Substitutions in a nanobody directed at an ArsR family regulator

The target was a DNA-binding transcriptional regulator of the ArsR family from Actinomadura.

Target sequence: MGEPVTSQPMPAEGPVGGAATTPAGEGCEGTPAASLGAGAHEFLKALASEQRQQMLELFAGGMELSVGAVAERLGVGQSNASQQLALLRRGGLLTSRRDGKQVLYRIDSAAIDRSLTELREYLRTCCPPAD

Starting nanobody (VHH), numbered sequentially like the target: EVKLVESGGGLVQPGGSLRLSCAASGSDSIIILMGWYRQTPGKQRDLVADITRSGLPYYGDSVKGRFTISRDNTKNTVYLQMNSLKPEDTAVYYCYGIDSRSGEYWGQGTQVTVSS

The two are predicted to dock like this:
């Protein structure tokens, strides 16, 4: 059985432009995903290093550590440790306080909770799971 | 609730070796840091070695090069291989752990005696 030779192109078989080519949830089909906030972006950047992940484990149990103590435990120079700690602080994973002659770092649980909340909300608006 | 169970202590001659083991049980939390402290009578506990969940070890100066710490995360177990033992290593060795919820846990201690 032959098909008509002069017919309109088959647009449903071609790709349709736009960001919603892979339907998932309401945030991915018709509405562009909200952009990731600057705070959550810095949080992800701070975590995106194996060395910084290892460094975070040193702060388990609410431990407070100086730059020198971190450098010693990681086997790195103090300049490197200081730079990595600053990245973790900027990302909201650590906070610091002065203790007389030195600065002590510790986990910043409240800032981490805020960043995780922002990430969860971002992902829910971008591509929510099928349930 | 986490329970730390130690084994492997005992009496050994100078220059000998021992291997300590410590298994964590009852943990539904991640054990971030595990390790060993030691104590001689009348003194404070001194860090011997610890190791993070990712496998980053740390050693006290007096044991560096002689002791090796390792862990098996699938068994929640930390090991301390003690080589070239000296009489000054004689102490009670305590297993120590910190879970992800900031809980601090200690074992009951195992005696290591290095004597000729």
């Amino acid at each position: 059985m032959g098909e008509p030779v002069t017919s309109q192109p088959m647009p449903a078989e071609g790709p349709v432009g736009g960001a919603a080519t892979t339907p998932a949830g309401e945030g991915c089909e018709g509405t562009p995903a909200a952009s990731l906030g600057a705070g959550a972006h810095e949080f992800l950047k701070a975590l995106a290093s194996e060395q910084r992940q290892q460094m975070l484990e040193l702060f388990a149990g609410g431990m407070e550590l100086s730059v020198g103590a971190v450098a010693e435990r990681l086997g790195v120079g103090q300049s490197n440790a200081s730079q990595q700690l600053a990245l973790l602080r900027r990302g909201g994973l650590l906070t610091s306080r002065r203790d007389g002659k030195q600065v002590l770092y510790r986990i910043d649980s409240a800032a981490i909770d805020r960043s995780l909340t922002e990430l969860r909300e971002y992902l829910r608006t971008c591509c929510p799971p099928a349930d | 609730e986490v329970k730390l169970v130690e084994s492997g202590g005992g009496l050994v001659q100078p220059g000998g070796s021992l291997r300590l083991s410590c298994a964590a049980s009852g943990s539904d939390s991640i054990i971030i840091l595990m390790g060993w402290y030691r104590q001689t009578p009348g003194k404070q506990r001194d860090l011997v070695a610890d190791i993070t969940r990712s496998g980053l070890p740390y050693y006290g100066d007096s044991v560096k090069g002689r002791f090796t710490i390792s862990r098996d995360n699938t068994k929640n177990t930390v090991y301390l291989q003690m080589n070239s033992l000296k009489p000054e290593d004689t102490a009670v060795y305590y297993c120590y752990g910190i879970d992800s919820r900031s809980g601090e846990y200690w074992g009951q201690g195992t005696q290591v005696t290095v004597s000729s």

All structures and binding outcomes were predicted by computation rather than measured.

Trial 1. The predicted verdict on Y58L, in the binder's CDR2, was reduced binding relative to the baseline, meaning the best design so far and here the starting one. The substitution replaced an aromatic, hydroxyl-bearing side chain with a smaller aliphatic one. Neither design could be placed reliably on the target, so no contact explained the decline. The tyrosine was kept.

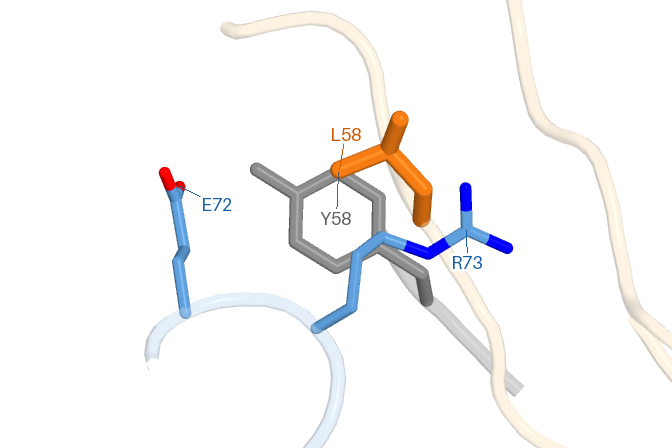
Y58L is shown near target E72 and R73, with the old side chain in gray, the new one in orange and the target's residues in blue. Only one of the repeated predictions is pictured each time, with dashes for its possible hydrogen bonds; the description keeps to bonds found in a majority of the models.

Trial 2. In terms of predicted binding, S54G in CDR2 made the binder inferior to the baseline. Glycine removes serine's hydroxyl and allows the backbone more freedom, and either change might have mattered. With both poses uncertain, the cause remained open, and the serine was retained.

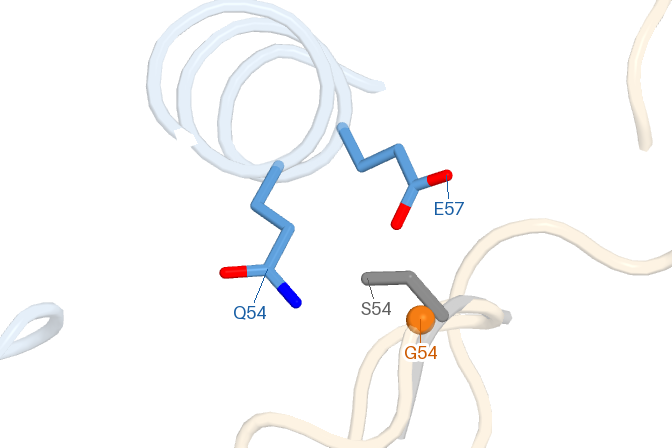
S54G is shown with target Q54 and E57.

Trial 3. With L33I in CDR1, binding was predicted to be better. The binder now adopted a well-defined pose, in which I33 rested against A60 in a target loop. Isoleucine is as hydrophobic as leucine but branches closer to the backbone, a shape that may have fitted better beside the small alanine. This variant became the baseline.

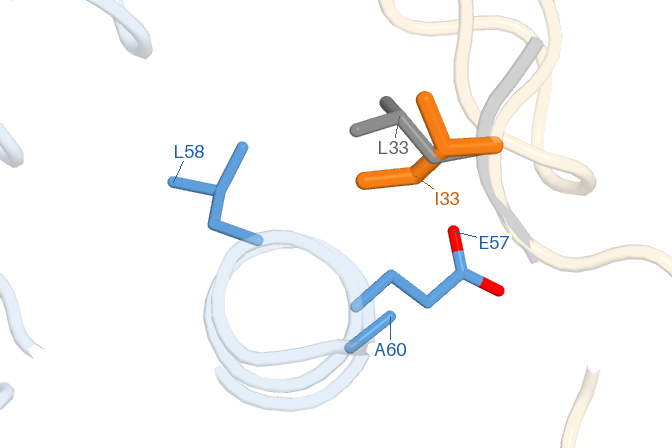
L33I is shown with target E57, L58 and A60.

Trial 4. The Y58E variant was expected to bind far less tightly than the baseline. Binder Y58 had hydrogen-bonded to target E72 and lain against both E72 and R73, which sit in a helix. With glutamate in its place, the pose became uncertain. A negative charge near E72 may have been repelled, despite the neighboring arginine. The substitution was dropped.

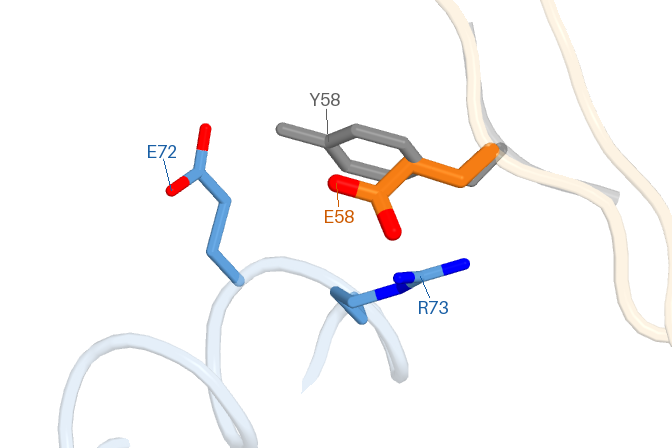
Y58E is shown with target E72 and R73, with the variant laid onto the earlier design's pose.

Trial 5. For S102T in CDR3, the model indicated about the same binding. Binder S102 had touched G61 in the target loop, whereas the slightly bulkier threonine made no consistent contact with the target. The serine's contact therefore appeared to contribute little. The baseline was unchanged.

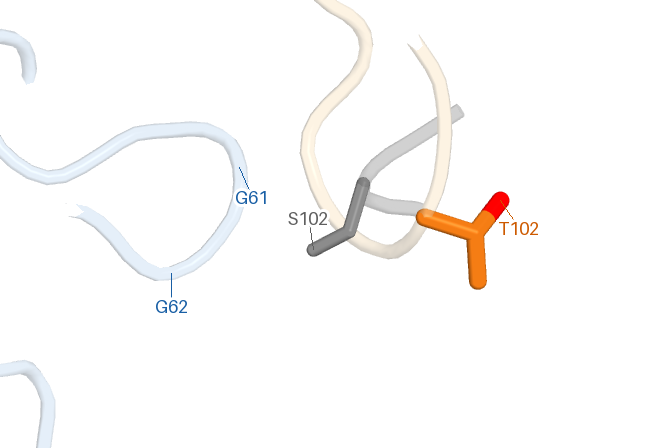
S102T is shown with target G61 and G62.

Trial 6. D50P in CDR2 rendered the binder far less potent in predicted binding. Binder D50 had formed a salt bridge with target R73, and the variant had no reliable pose. Proline removes the negative charge, but it also constrains the backbone and lacks an amide hydrogen, so local distortion may have added to the loss of the ion pair. The aspartate was kept.

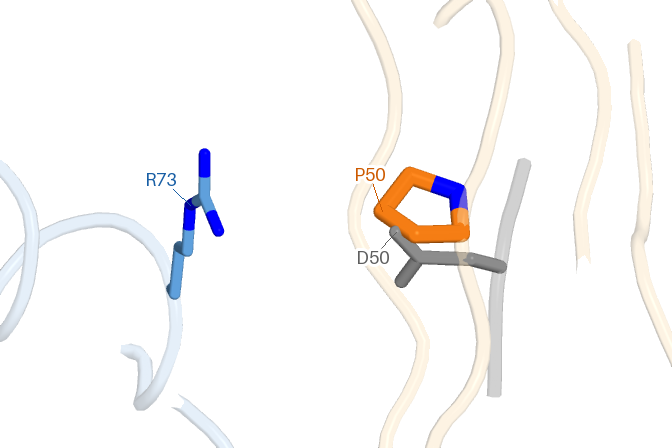
D50P is shown with target R73.

Trial 7. The computed verdict on I32M in CDR1 was essentially unchanged binding. Methionine lay against target E57 and A60 just as isoleucine had, suggesting that either hydrophobic shape could serve here. Elsewhere, binder I33 lost its contact with target A60, and binder R53 lost its salt bridge to target E57. The contacts did not explain why these losses carried no clear cost. The substitution was not adopted.

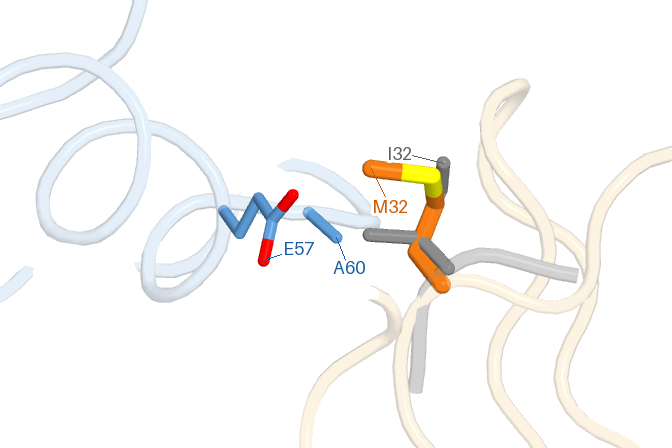
I32M is shown with target E57 and A60.

Trial 8. In modelled binding, I33S left the binder inferior to the baseline. Binder I33 had packed against target A60, but with a small, polar serine there the binder could no longer be placed with confidence. Taken with the leucine result, this suggested that the position needed both nonpolar bulk and a suitable shape. Isoleucine was retained.

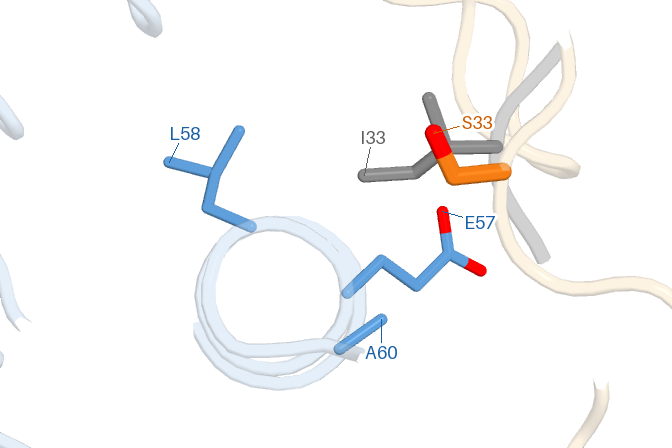
I33S is shown with target E57, L58 and A60.

Trial 9. When D50P + S54L were made together in CDR2, binding was predicted to be far poorer. In the baseline, binder D50 paired with target R73, and binder S54 hydrogen-bonded to target E57 through both side-chain and backbone contacts. The variant lacked a dependable pose. Leucine cannot replace a hydroxyl's hydrogen bond, but D50P alone had already caused a large decline, so the effect of S54L could not be separated. Both were discarded.

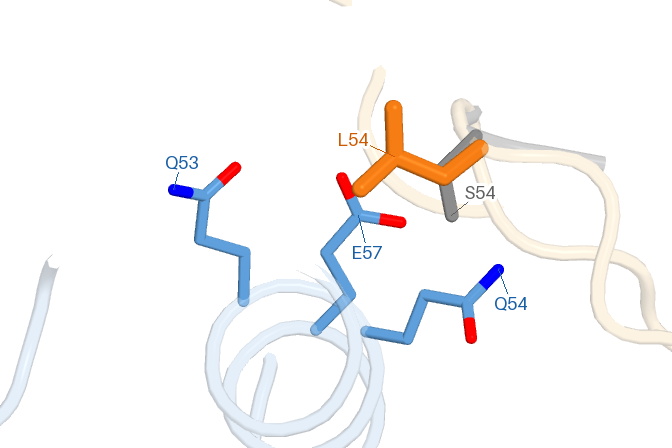
S54L is shown with target Q53, Q54 and E57.

Trial 10. The Y58G variant was expected to bind more tightly than the baseline. The tyrosine's hydrogen bond to target E72 and its packing against E72 and R73 gave way to a glycine that only grazed R73. New contacts appeared elsewhere in CDR2: binder T52 met target L58, and binder S54 and L56 both met target Q54. Removing the side chain may have given the loop the room or flexibility to settle against that helix. Leucine and glutamate would have given up the tyrosine's interactions without offering the same freedom, although leucine was tested only in the starting design. Y58G was carried forward.

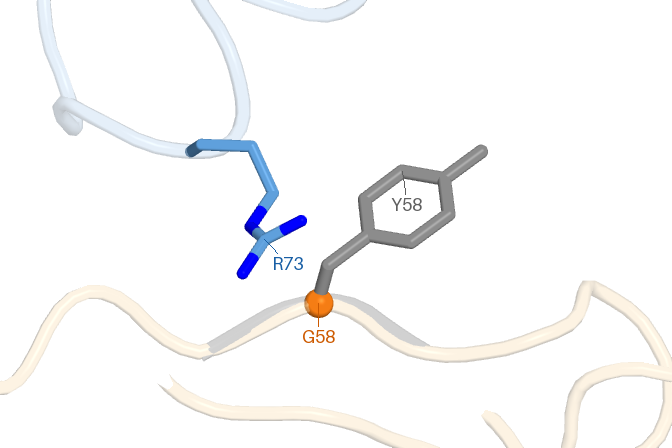
Y58G is shown with target R73, with the old binder laid onto the new pose.

Trial 11. For P57N + E104H, in CDR2 and CDR3 respectively, the prediction was better binding. Binder P57 had made a backbone hydrogen bond to target R73, whereas N57 made only slight contact with it, and binder L56 also lost its backbone hydrogen bond to R73. Binder E104 had made no lasting contact, but H104 lay against target G61 and hydrogen-bonded to its backbone. Binder I98 also gained contact with target M63. A histidine ring can both pack and donate a hydrogen bond, which suits an exposed glycine backbone. The gains along this loop may have outweighed the losses at R73, but neither substitution was tested alone. Both entered the baseline.

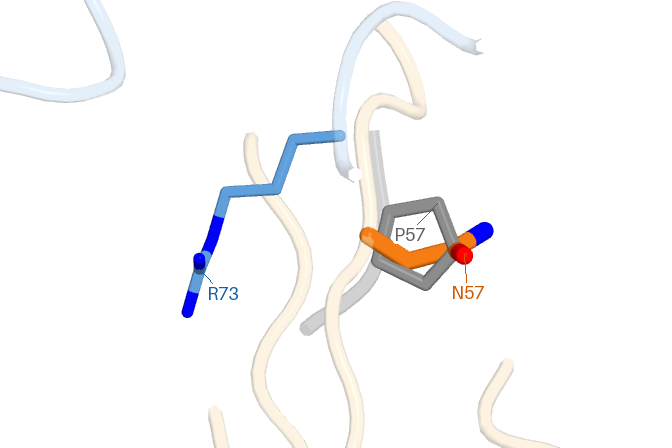
P57N is shown with target R73.

Trial 12. L56H in CDR2 rendered the binder far less potent at binding the target in the model. Binder L56 had nestled among target Q54, L58 and L74. Histidine kept the L74 contact and hydrogen-bonded to Q54 but no longer packed against Q54 or L58, while binder I98 lost contact with target M63. The new hydrogen bond apparently did not compensate for placing a polar ring in a largely hydrophobic site. Leucine was kept.

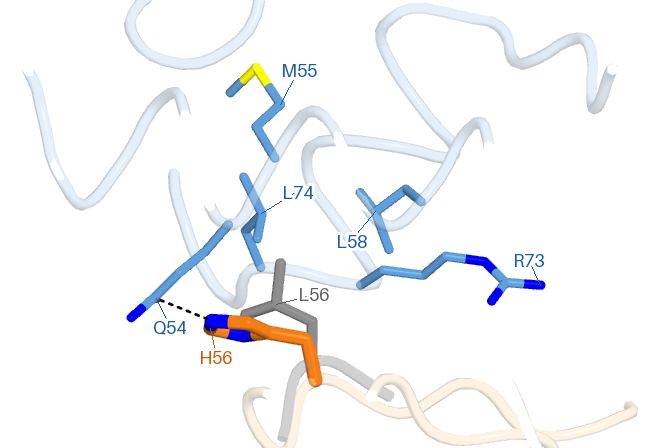
L56H is shown with target Q54, M55, L58, R73 and L74.

Trial 13. The predicted verdict on L56P + I98L, in CDR2 and CDR3, was greatly reduced binding. Of the leucine's three target partners, Q54, L58 and L74, the shorter P56 reached only L74. Binder L98 preserved the isoleucine's contacts with target A60 and G61 but not with M63. Binder H104 also lost its hydrogen bond and packing at target G61. Both parts of the interface had thinned, so the decline could not be assigned to either substitution. Neither was retained.

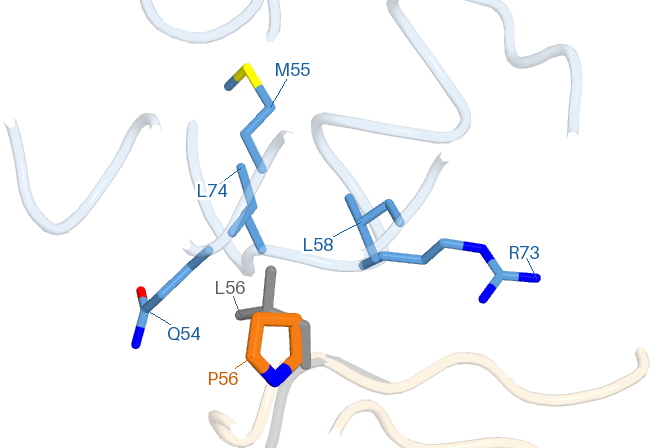
L56P is shown with target Q54, M55, L58, R73 and L74.

Trial 14. In terms of computed binding, I98Y in CDR3 made the binder inferior to the baseline. Like leucine, tyrosine touched target A60 and G61 but missed M63, suggesting that isoleucine's compact, branched shape fitted this loop better. Binder R53 gained packing against target E57, while binder T52 lost its hydrogen bond to the same residue. The baseline stood.

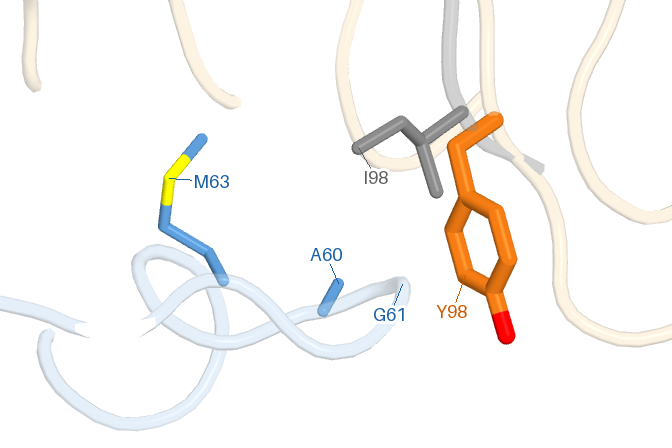
I98Y is shown with target A60, G61 and M63.

Trial 15. With S54R in CDR2, binding was predicted to be far poorer. Binder S54 had touched target Q54 and made side-chain and backbone hydrogen bonds to target E57. Arginine packed against both residues and formed a salt bridge with E57, but the serine's hydrogen bonds disappeared, as did the one from binder T52 to E57. Charge complementarity apparently could not replace this close network. A need for a small hydroxyl-bearing residue would also fit the glycine and leucine variants. The substitution was rejected.

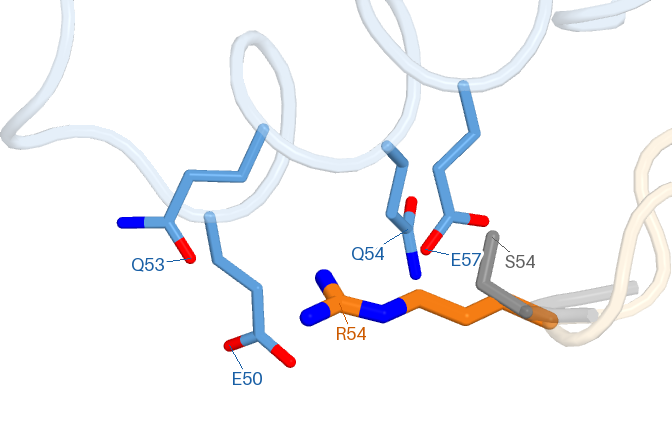
S54R is shown with target E50, Q53, Q54 and E57.

The best design overall was that of trial 11, carrying L33I + P57N + Y58G + E104H. It had a confidently modelled interface and was predicted to bind far better than the starting design.

Final sequence: EVKLVESGGGLVQPGGSLRLSCAASGSDSIIIIMGWYRQTPGKQRDLVADITRSGLNGYGDSVKGRFTISRDNTKNTVYLQMNSLKPEDTAVYYCYGIDSRSGHYWGQGTQVTVSS

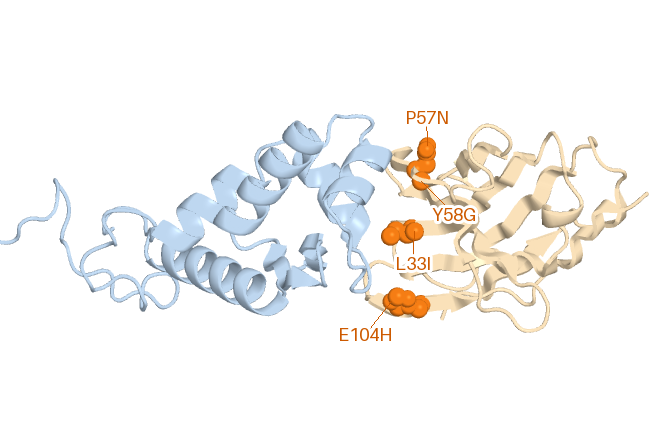
The final complex is shown with the target in pale blue, the binder in pale orange and the side chains that differ from the start as orange spheres.

The predictions favored a binder that combined close hydrophobic packing with polar contacts at the target's charged residues. On the target's helices, a leucine at binder position 56 covered Q54, L58 and L74. Target E57 was met by the small hydroxyl-bearing T52 and S54 and the positive R53. Binder D50 supplied a negative partner for target R73, and framework K64 a positive one for target E72, although T52, R53 and K64 were never varied. Binder position 58 did best with no side chain.

At the target's A60, G61 and M63 loop, the predictions favored isoleucine at binder positions 33 and 98, and accepted either isoleucine or methionine at 32. Binder H104 engaged the G61 backbone, though its benefit was seen only together with N57. The changes to avoid were proline at binder position 50, leucine or serine at 33, glycine or arginine at 54, a polar ring at 56, glutamate or leucine at 58 and a bulky aromatic at 98. A new hydrogen bond or salt bridge was not favored when it came at the expense of the surrounding fit.